# Tuning an antibody against BgtE-5845

The target is BgtE-5845 from Blumeria graminis: MRPFQLLSAIAVFNSLKIVAGESYWDCKGIPILFRTVHAAVELAFTSQPGSISGYPSICRTTPLRTGPDERRQFPLTDTGARWQGGGITYYVEATRDKRHCEVFGTAGGVYKCTLVLRD

The starting antibody Fv, with VH and VL each numbered sequentially: VH: QVQLQESGPGLVKPSETLSLTCAVSGYSMGRNSYGGWIRQPPGKGLEWIGSIYEGWLKLYNPSLKSRVTISVDTSKNQFSLKLSSVTAADTAVYYCAGGKGRAHLFRNWGQGTLVTVSS VL: QSVLTQPPSVSAAPGQKVTISCSGSSSNDGDNKFSWYQQLPGTAPKLLIYDNNKRPSGIPDRFSGSKSGTSATLGITGLQTGDEADYYCGTGDDNTYPVFGGGTKLEIK

In silico complex, binder last:
């Protein structure tokens, strides 16, 4: 099997989930699935900061956000797998109560991905 | 069989916080659920305030977001609205609405509760 | 913020038919599906039409919906005095949040 066909099968699988009504964040044409982001937010607040290859990380702001306003970041994959280390192409930033929950990509500088809610 | 019922004070003083609870029966808040708050000033149209998708993702009307807190208590099968710093313009009938499986489709509605903001 | 435009009112006689329009902007184009809600005087809204043209159980087939481009239409045939209500279109924008039209008052002479 050619490498291109393997990549096409992965892309078709993600496209079928989008067609079947799965919500996602659109990161310059790459869908980051709703379930991948949700799992990462849960890890960001159930894991010790730094315990997974330096993540979750606590956002340092001026003035510092505290208590319910504390924001944490956790990296995301575009495959649906849990990020376990390596390069960071996507990440989520959230509060524990998810009042803030945004997804970012890093290619060409940090940019915000767009939430697409499907029926 | 699905029922939503709003509860909370009908009179709120200016600058204080409006607080409402929606009790849900006939389905469980959490996974594969959607719950939202919509208001209607007397004689006016419907305005979406905010929602909880899948029991965790919170979405807000951008024009109200700075004053809105939405929360869920899955053990009580309830979700709630707090709207801070109210003025007379916030006088309205407040509805909770939602159901299983569909974002932004308000299949089931509560009967509504009038909240008046008055000195 | 997306805008859905409806006529403020329409009127018709009992037994006749009426249509109510709902016009979206280009930001409402995507894969959005329209819904329609009936609000009888003094009551909460009730879902009449979802996914452009589908009726929930209990809604009679004299209520119908359609979509053309960025616009939706609610049709009501065999008008009855009990149909006098406010009618709202709605959509879930696939990348933001729900939007309601301004509402149309249906008067039955």
């Amino acid at each position: 099997m050619r490498p291109f066909q393997l990549l096409s099968a992965i892309a078709v699988f993600n496209s079928l989930k989008i067609v079947a009504g799965e919500s996602y964040w659109d990161c310059k044409g790459i869908p980051i699935l709703f379930r991948t982001v949700h799992a990462a937010v849960e890890l960001a607040f159930t894991s010790q900061p730094g315990s997974i290859s330096g993540y979750p990380s606590i956002c340092r702001t001026t003035p510092l956000r505290t208590g319910p306003d504390e924001r944490r970041q956790f990296p995301l994959t575009d495959t649906g797998a849990r990020w376990q280390g390596g390069g960071i192409t996507y990440y989520v930033e959230a509060t524990r109560d998810k009042r803030h929950c945004e997804v970012f990509g890093t290619a060409g500088g940090v940019y915000k991905c767009t939430l697409v809610l499907r029926d | 069989q699905v029922q939503l019922q709003e509860s909370g004070p009908g009179l709120v003083k200016p600058s204080e916080t409006l607080s409402l609870t929606c009790a849900v029966s006939g389905y469980s808040m959490g996974r594969n659920s959607y719950g939202g708050w919509i208001r209607q000033p007397p004689g006016k149209g419907l305005e979406w305030i905010g929602s909880i998708y899948e029991g965790w993702l919170k979405l807000y009307n951008p024009s109200l977001k700075s004053r809105v807190t939405i929360s869920v208590d899955t053990s009580k099968n309830q979700f709630s609205l707090k709207l801070s710093s109210v003025t007379a313009a916030d006088t309205a009938v407040y509805y909770c609405a939602g159901g299983k499986g569909r974002a932004h489709l308000f299949r089931n509605w509560g009967q509504g509760t009038l909240v008046t903001v008055s000195s | 913020q997306s805008v859905l435009t409806q006529p403020p009112s329409v009127s018709a006689a009992p037994g006749q038919k009426v249509t109510i329009s709902c016009s979206g902007s280009s930001s409402n184009d995507g894969d959005n599906k329209f819904s329609w809600y009936q609000q009888l005087p003094g009551t909460a809204p009730k879902l009449l039409i979802y996914d452009n043209n589908k009726r929930p159980s209990g809604i009679p087939d004299r209520f119908s919906g359609s979509k053309s481009g960025t616009s939706a239409t609610l049709g009501i045939t065999g008008l009855q005095t009990g149909d006098e209500a406010d009618y709202y279109c709605g959509t879930g924008d696939d990348n933001t949040y729900p939007v309601f039209g301004g509402g149309t008052k249906l008067e039955i002479k």

All structures and effects on binding here are predictions, not measurements.

## Round 1: VH Met29Ile and Leu57Phe

This pair ranked better and became the running best. In CDR-H2, Leu57 had rested against target Phe34 and Cys101. Phenylalanine kept both and also reached target Trp25 and Leu115, suggesting that a broad ring suits this hydrophobic patch. Position 29, in CDR-H1, stayed off the target, while VH Arg31 came near the similarly charged target Arg35. This round alone could not divide the credit.

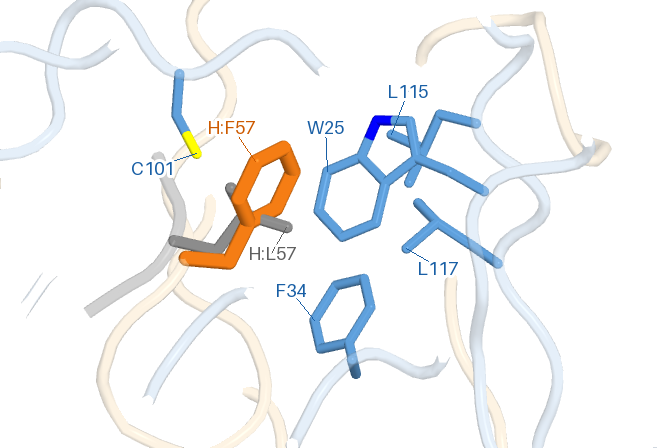
VH Leu57Phe, with the old side chain gray, the new one orange, and target Trp25, Phe34, Cys101, Leu115 and Leu117 blue. Dashes in these pictures mark polar contacts in a single prediction; the discussion ignores those that don't recur across predictions.

## Round 2: VH Tyr60Lys and VL Asp94Tyr

Computed binding fell steeply, and the complex could no longer be modelled reliably. VH Tyr60 had lain against target Arg99, whereas VL Asp94, in CDR-L3, had no stable contact. Replacing a ring with a positive charge beside arginine is a plausible cause, though the VL change may have contributed.

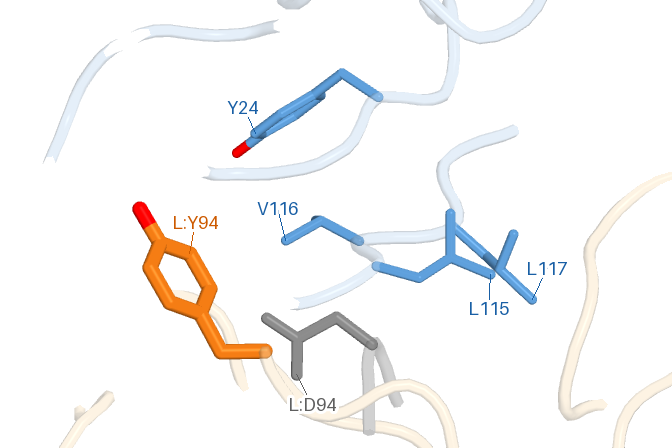
VL Asp94Tyr with target Tyr24, Leu115, Val116 and Leu117.

## Round 3: VH Trp56Phe

The variant ranked far worse. Trp56, in CDR-H2, had spanned target Phe34, Val37, His38, Lys98 and Cys101, and with phenylalanine the binding position became uncertain. Aromatic character alone was apparently not enough: the site seems to need tryptophan's larger double ring.

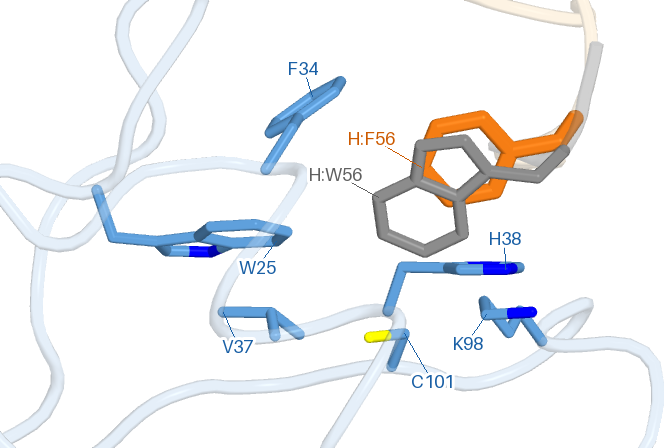
VH Trp56Phe with target Trp25, Phe34, Val37, His38, Lys98 and Cys101.

## Round 4: VH Leu59Tyr

Tyrosine sent computed binding sharply down. Leu59, also in CDR-H2, had only grazed target Leu115 and Leu117, yet the variant gave no dependable model of the complex. There may be too little room for a rigid ring, even where the existing contact is light.

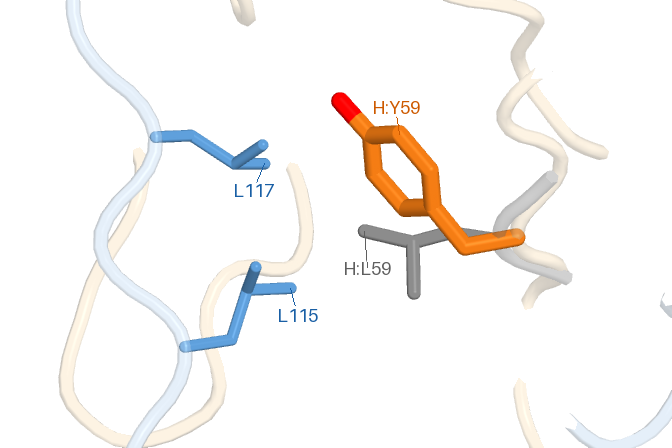
VH Leu59Tyr laid onto the earlier design's pose, with target Leu115 and Leu117.

## Round 5: VH Trp56Val and Phe57Tyr

Together these ranked far worse, with no trustworthy binding position. Both original rings had met target Phe34 and Cys101. Valine removed most of one, while tyrosine added a polar hydroxyl to the other. Given round 3, losing Trp56 could explain the whole drop, so Tyr57 cannot be judged.

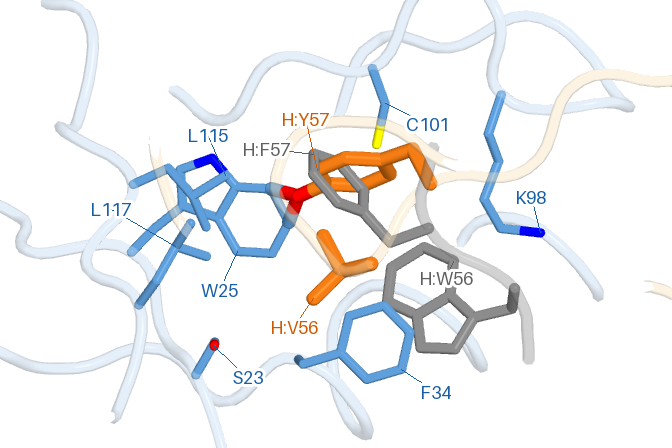
VH Phe57Tyr and Trp56Val with target Ser23, Trp25, Phe34, Lys98, Cys101, Leu115 and Leu117.

## Round 6: VH Phe57Leu

Computed binding went down when leucine returned. It touched target Trp25, Phe34 and Cys101 but fell short of Leu115, and neighboring VH Trp56 lost target Val37. VH Arg31 also moved away from target Arg35, without rescuing the design. Because VH Ile29 stayed, this isolated the benefit of Phe57, which probably fills the patch more completely.

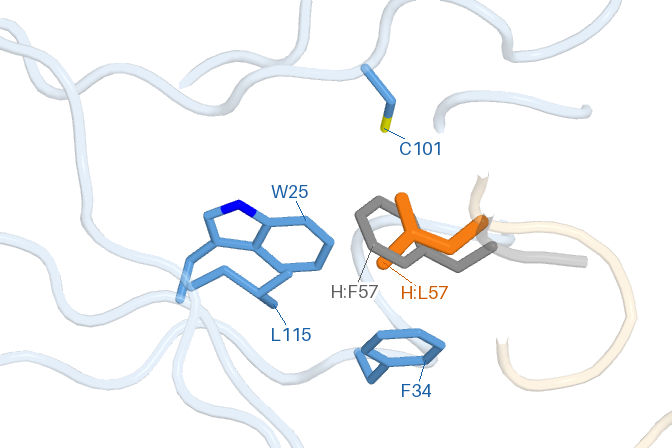
VH Phe57Leu with target Trp25, Phe34, Cys101 and Leu115.

## Round 7: VH Trp56Leu

This substitution ranked far below the running best, and the antibody could not be placed with confidence. Leucine is hydrophobic but presumably too small to stretch from target Phe34 and His38 to Lys98 and Cys101. Phenylalanine and valine shared that shortfall in size.

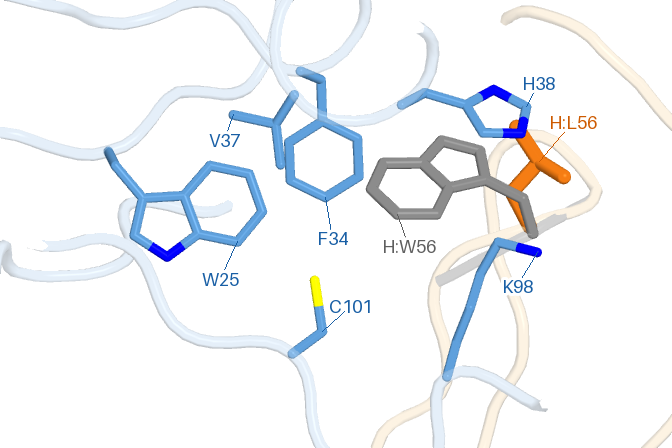
VH Trp56Leu laid onto the earlier design's pose, with target Trp25, Phe34, Val37, His38, Lys98 and Cys101.

## Round 8: VH Arg31Asn

Computed binding was essentially unchanged, so Arg31 stayed. Neutral asparagine removed the positive charge near target Arg35 but formed no lasting contact. The repulsion was probably mild, as it can be between flexible side chains in water.

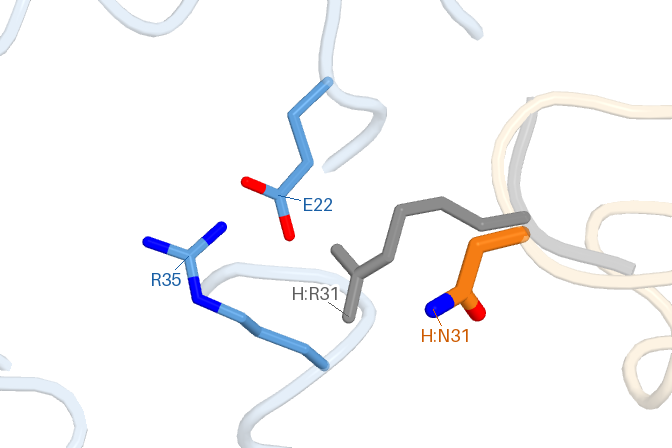
VH Arg31Asn with target Glu22 and Arg35.

## Round 9: VH Gly101Gln and VL Asp94Ile

The pair ranked about level with the running best and was not kept. In CDR-H3, Gly101 had brushed target Arg118 and Asp119, and glutamine lost that touch. VL Ile94 gained a hydrophobic contact with target Val116, and VL Asn95 met target Thr114. Either these shifts mattered little or they cancelled out.

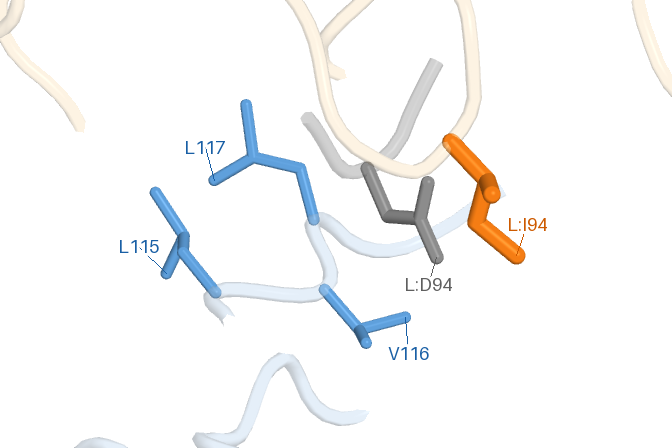
VL Asp94Ile with target Leu115, Val116 and Leu117.

## Round 10: VH Glu54Asp

Computed binding went up, making this the running best. Both acids sat against target Phe34 from CDR-H2, so the contacts do not explain the gain. Aspartate is one carbon shorter and may hold the same charge in a better position.

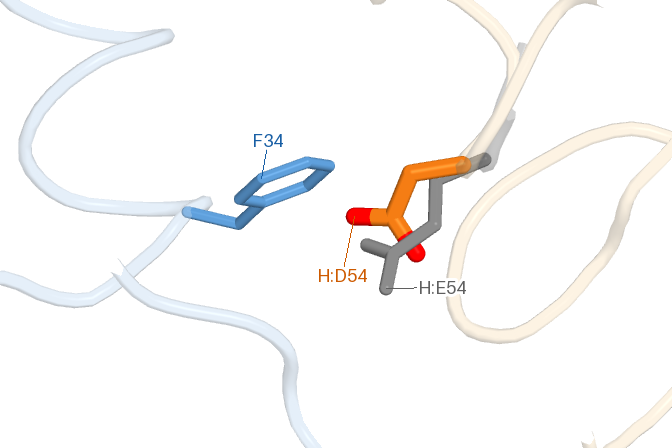
VH Glu54Asp with target Phe34.

## Round 11: VH Arg31Tyr and Asp54Gln

This combination ranked far worse. Tyr31 removed the like charge near target Arg35 without gaining a contact, and Gln54 still touched target Phe34. Since removing Arg31 had been harmless in round 8, suspicion falls on losing the short acid at 54, although tyrosine's bulk could also be responsible.

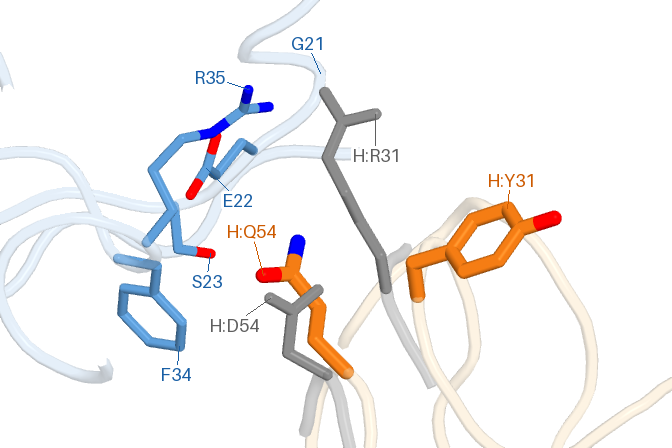
VH Asp54Gln and Arg31Tyr with target Gly21, Glu22, Ser23, Phe34 and Arg35.

## Round 12: VL Asn95Val

Valine lowered computed binding. Asn95, in CDR-L3, had leaned on target Thr114, and its replacement made no consistent contact. The salt bridge from VH Arg102 to target Asp119 also disappeared, suggesting that the small polar residue helps position the neighboring loops.

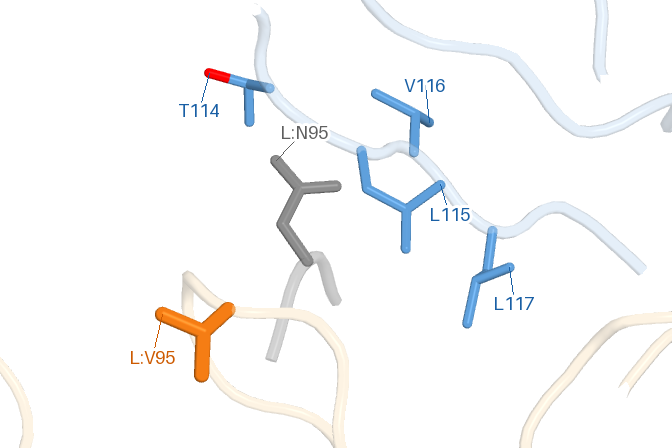
VL Asn95Val with target Thr114, Leu115, Val116 and Leu117.

## Round 13: VH Leu59Ile and VL Asp94Gly

The design ranked worse. Both positions skimmed target Leu117 before and after, and VH Tyr53 even gained a hydrogen bond to target Ser23 and contact with Phe34. The contacts therefore leave the loss unexplained. Isoleucine's branching or glycine's flexibility might have disturbed a loop.

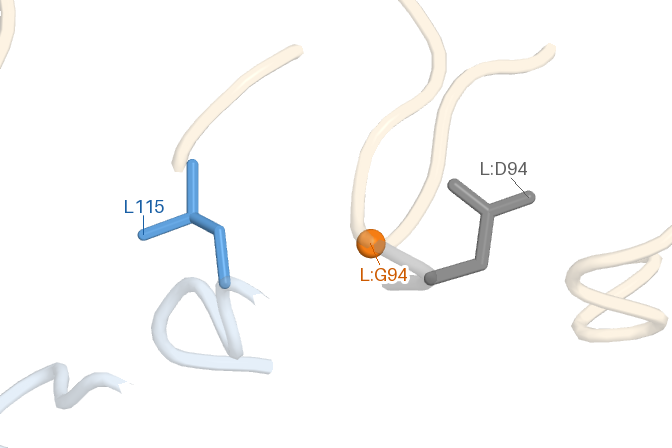
VL Asp94Gly with target Leu115.

## Round 14: VH Tyr53Arg

Computed binding dropped a long way, and no reliable complex emerged. Tyr53, in CDR-H2, had covered target Leu117. A flexible, charged arginine is probably a poor stand-in for a flat ring against that nonpolar side chain.

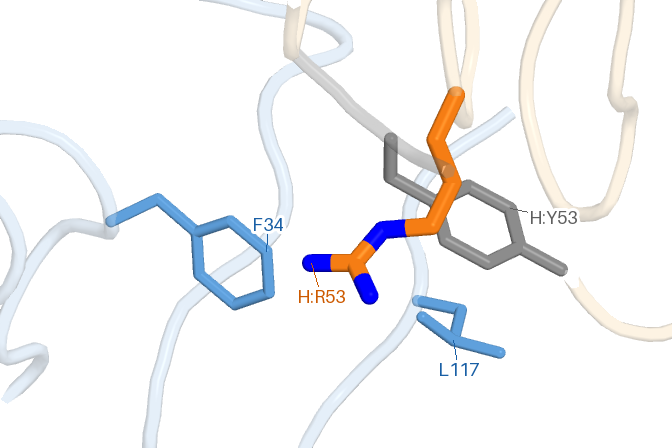
VH Tyr53Arg with target Phe34 and Leu117.

## Round 15: VH Tyr53Trp and Tyr60Gly

These substitutions ranked far worse and left the binding position unresolved. Tryptophan enlarged the ring that had met target Leu117, while glycine removed the one beside target Arg99. Crowding at the first site, lost packing at the second, or both could account for it.

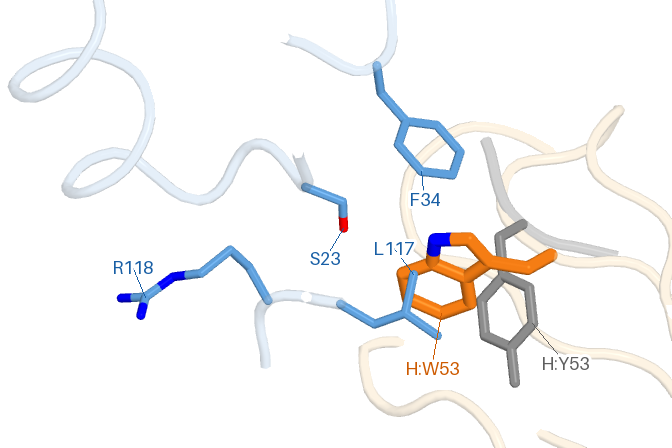
VH Tyr53Trp with target Ser23, Phe34, Leu117 and Arg118.

## Round 16: VH Arg31Ser and Lys100Arg

This pair ranked better and was carried forward. Ser31 removed the like charge near target Arg35, and position 100, in CDR-H3, stayed positive. Neither new residue held a contact with the target, but VH Asn32 gained a hydrogen bond to target Arg118. Charge removal alone had not helped in round 8, so the benefit may have come through loop positioning, from either substitution or both.

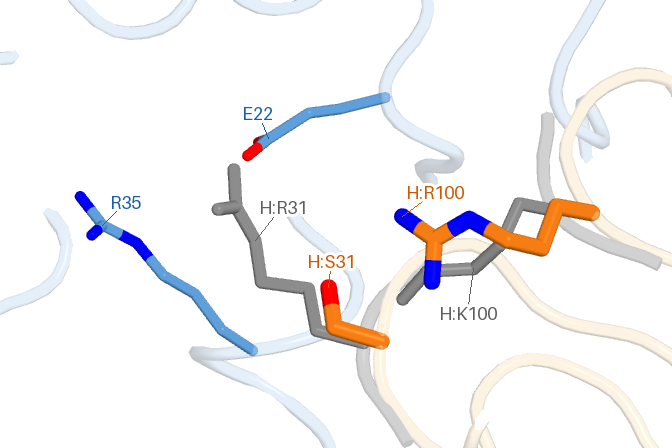
VH Arg31Ser and Lys100Arg with target Glu22 and Arg35.

## Round 17: VH Gly101Met

Computed binding went down. Gly101 had just reached target Arg118, and methionine added faint contacts with target Ser23 and Asp119. However, Arg118 lost its hydrogen bond and packing with VH Asn32 and its salt bridge with VH Asp54, while VL Asp51 came near the similarly negative target Asp119. Methionine apparently disrupted this polar network. Glutamine had been tolerated in round 9, in an earlier design with another substitution, so size alone may not be the cause.

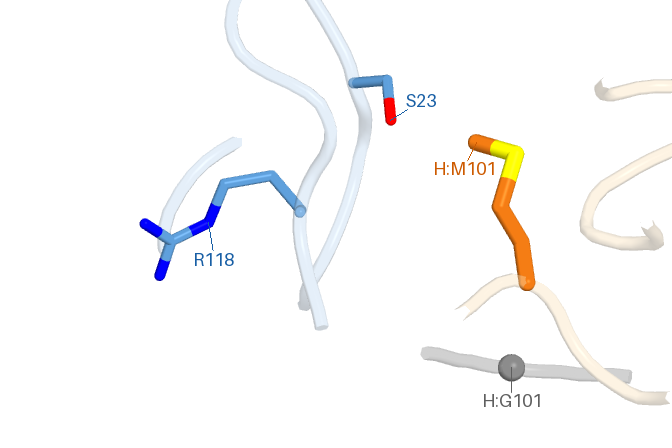
VH Gly101Met with target Ser23 and Arg118.

## The final design

The best design came from round 16. It carried VH Met29Ile, Arg31Ser, Glu54Asp, Leu57Phe and Lys100Arg, ranked far better than the start, and had a confidently predicted interface.

Its sequence: VH: QVQLQESGPGLVKPSETLSLTCAVSGYSIGSNSYGGWIRQPPGKGLEWIGSIYDGWFKLYNPSLKSRVTISVDTSKNQFSLKLSSVTAADTAVYYCAGGRGRAHLFRNWGQGTLVTVSS VL: QSVLTQPPSVSAAPGQKVTISCSGSSSNDGDNKFSWYQQLPGTAPKLLIYDNNKRPSGIPDRFSGSKSGTSATLGITGLQTGDEADYYCGTGDDNTYPVFGGGTKLEIK

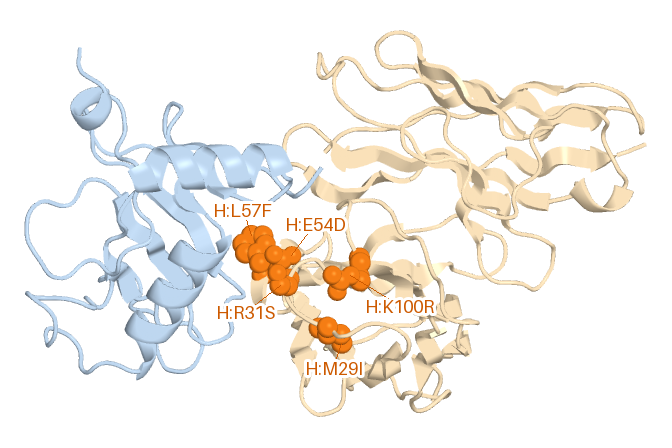
The whole final complex, with the target pale blue, the antibody pale orange, and side chains that differ from the start as orange spheres.

## What this target wants

The predictions favor large, well-fitted hydrophobic side chains in CDR-H2. VH Trp56 and Phe57 covered the patch around target Trp25, Phe34 and Cys101, with Trp56 extending to Val37 and His38, and Phe57 to Leu115. VH Tyr53 against target Leu117 and VH Leu59 against target Leu115 completed the surface. VH Tyr60 beside target Arg99 also looks worth keeping, although it was never changed alone.

Around that core, the predictions favor complementary polar groups. Target Arg118 paired with VH Asp54 and Asn32, and target Asp119 formed salt bridges with VH Arg102 and VL Lys33. At VL 95, asparagine was preferred to valine.

The changes to avoid, on these predictions, are smaller side chains at VH 56 or 57, arginine at VH 53, tyrosine at VH 59 and methionine at VH 101. Extra peripheral contacts did not by themselves raise computed binding, so they should not come at the expense of the aromatic core or the network around target Arg118 and Asp119.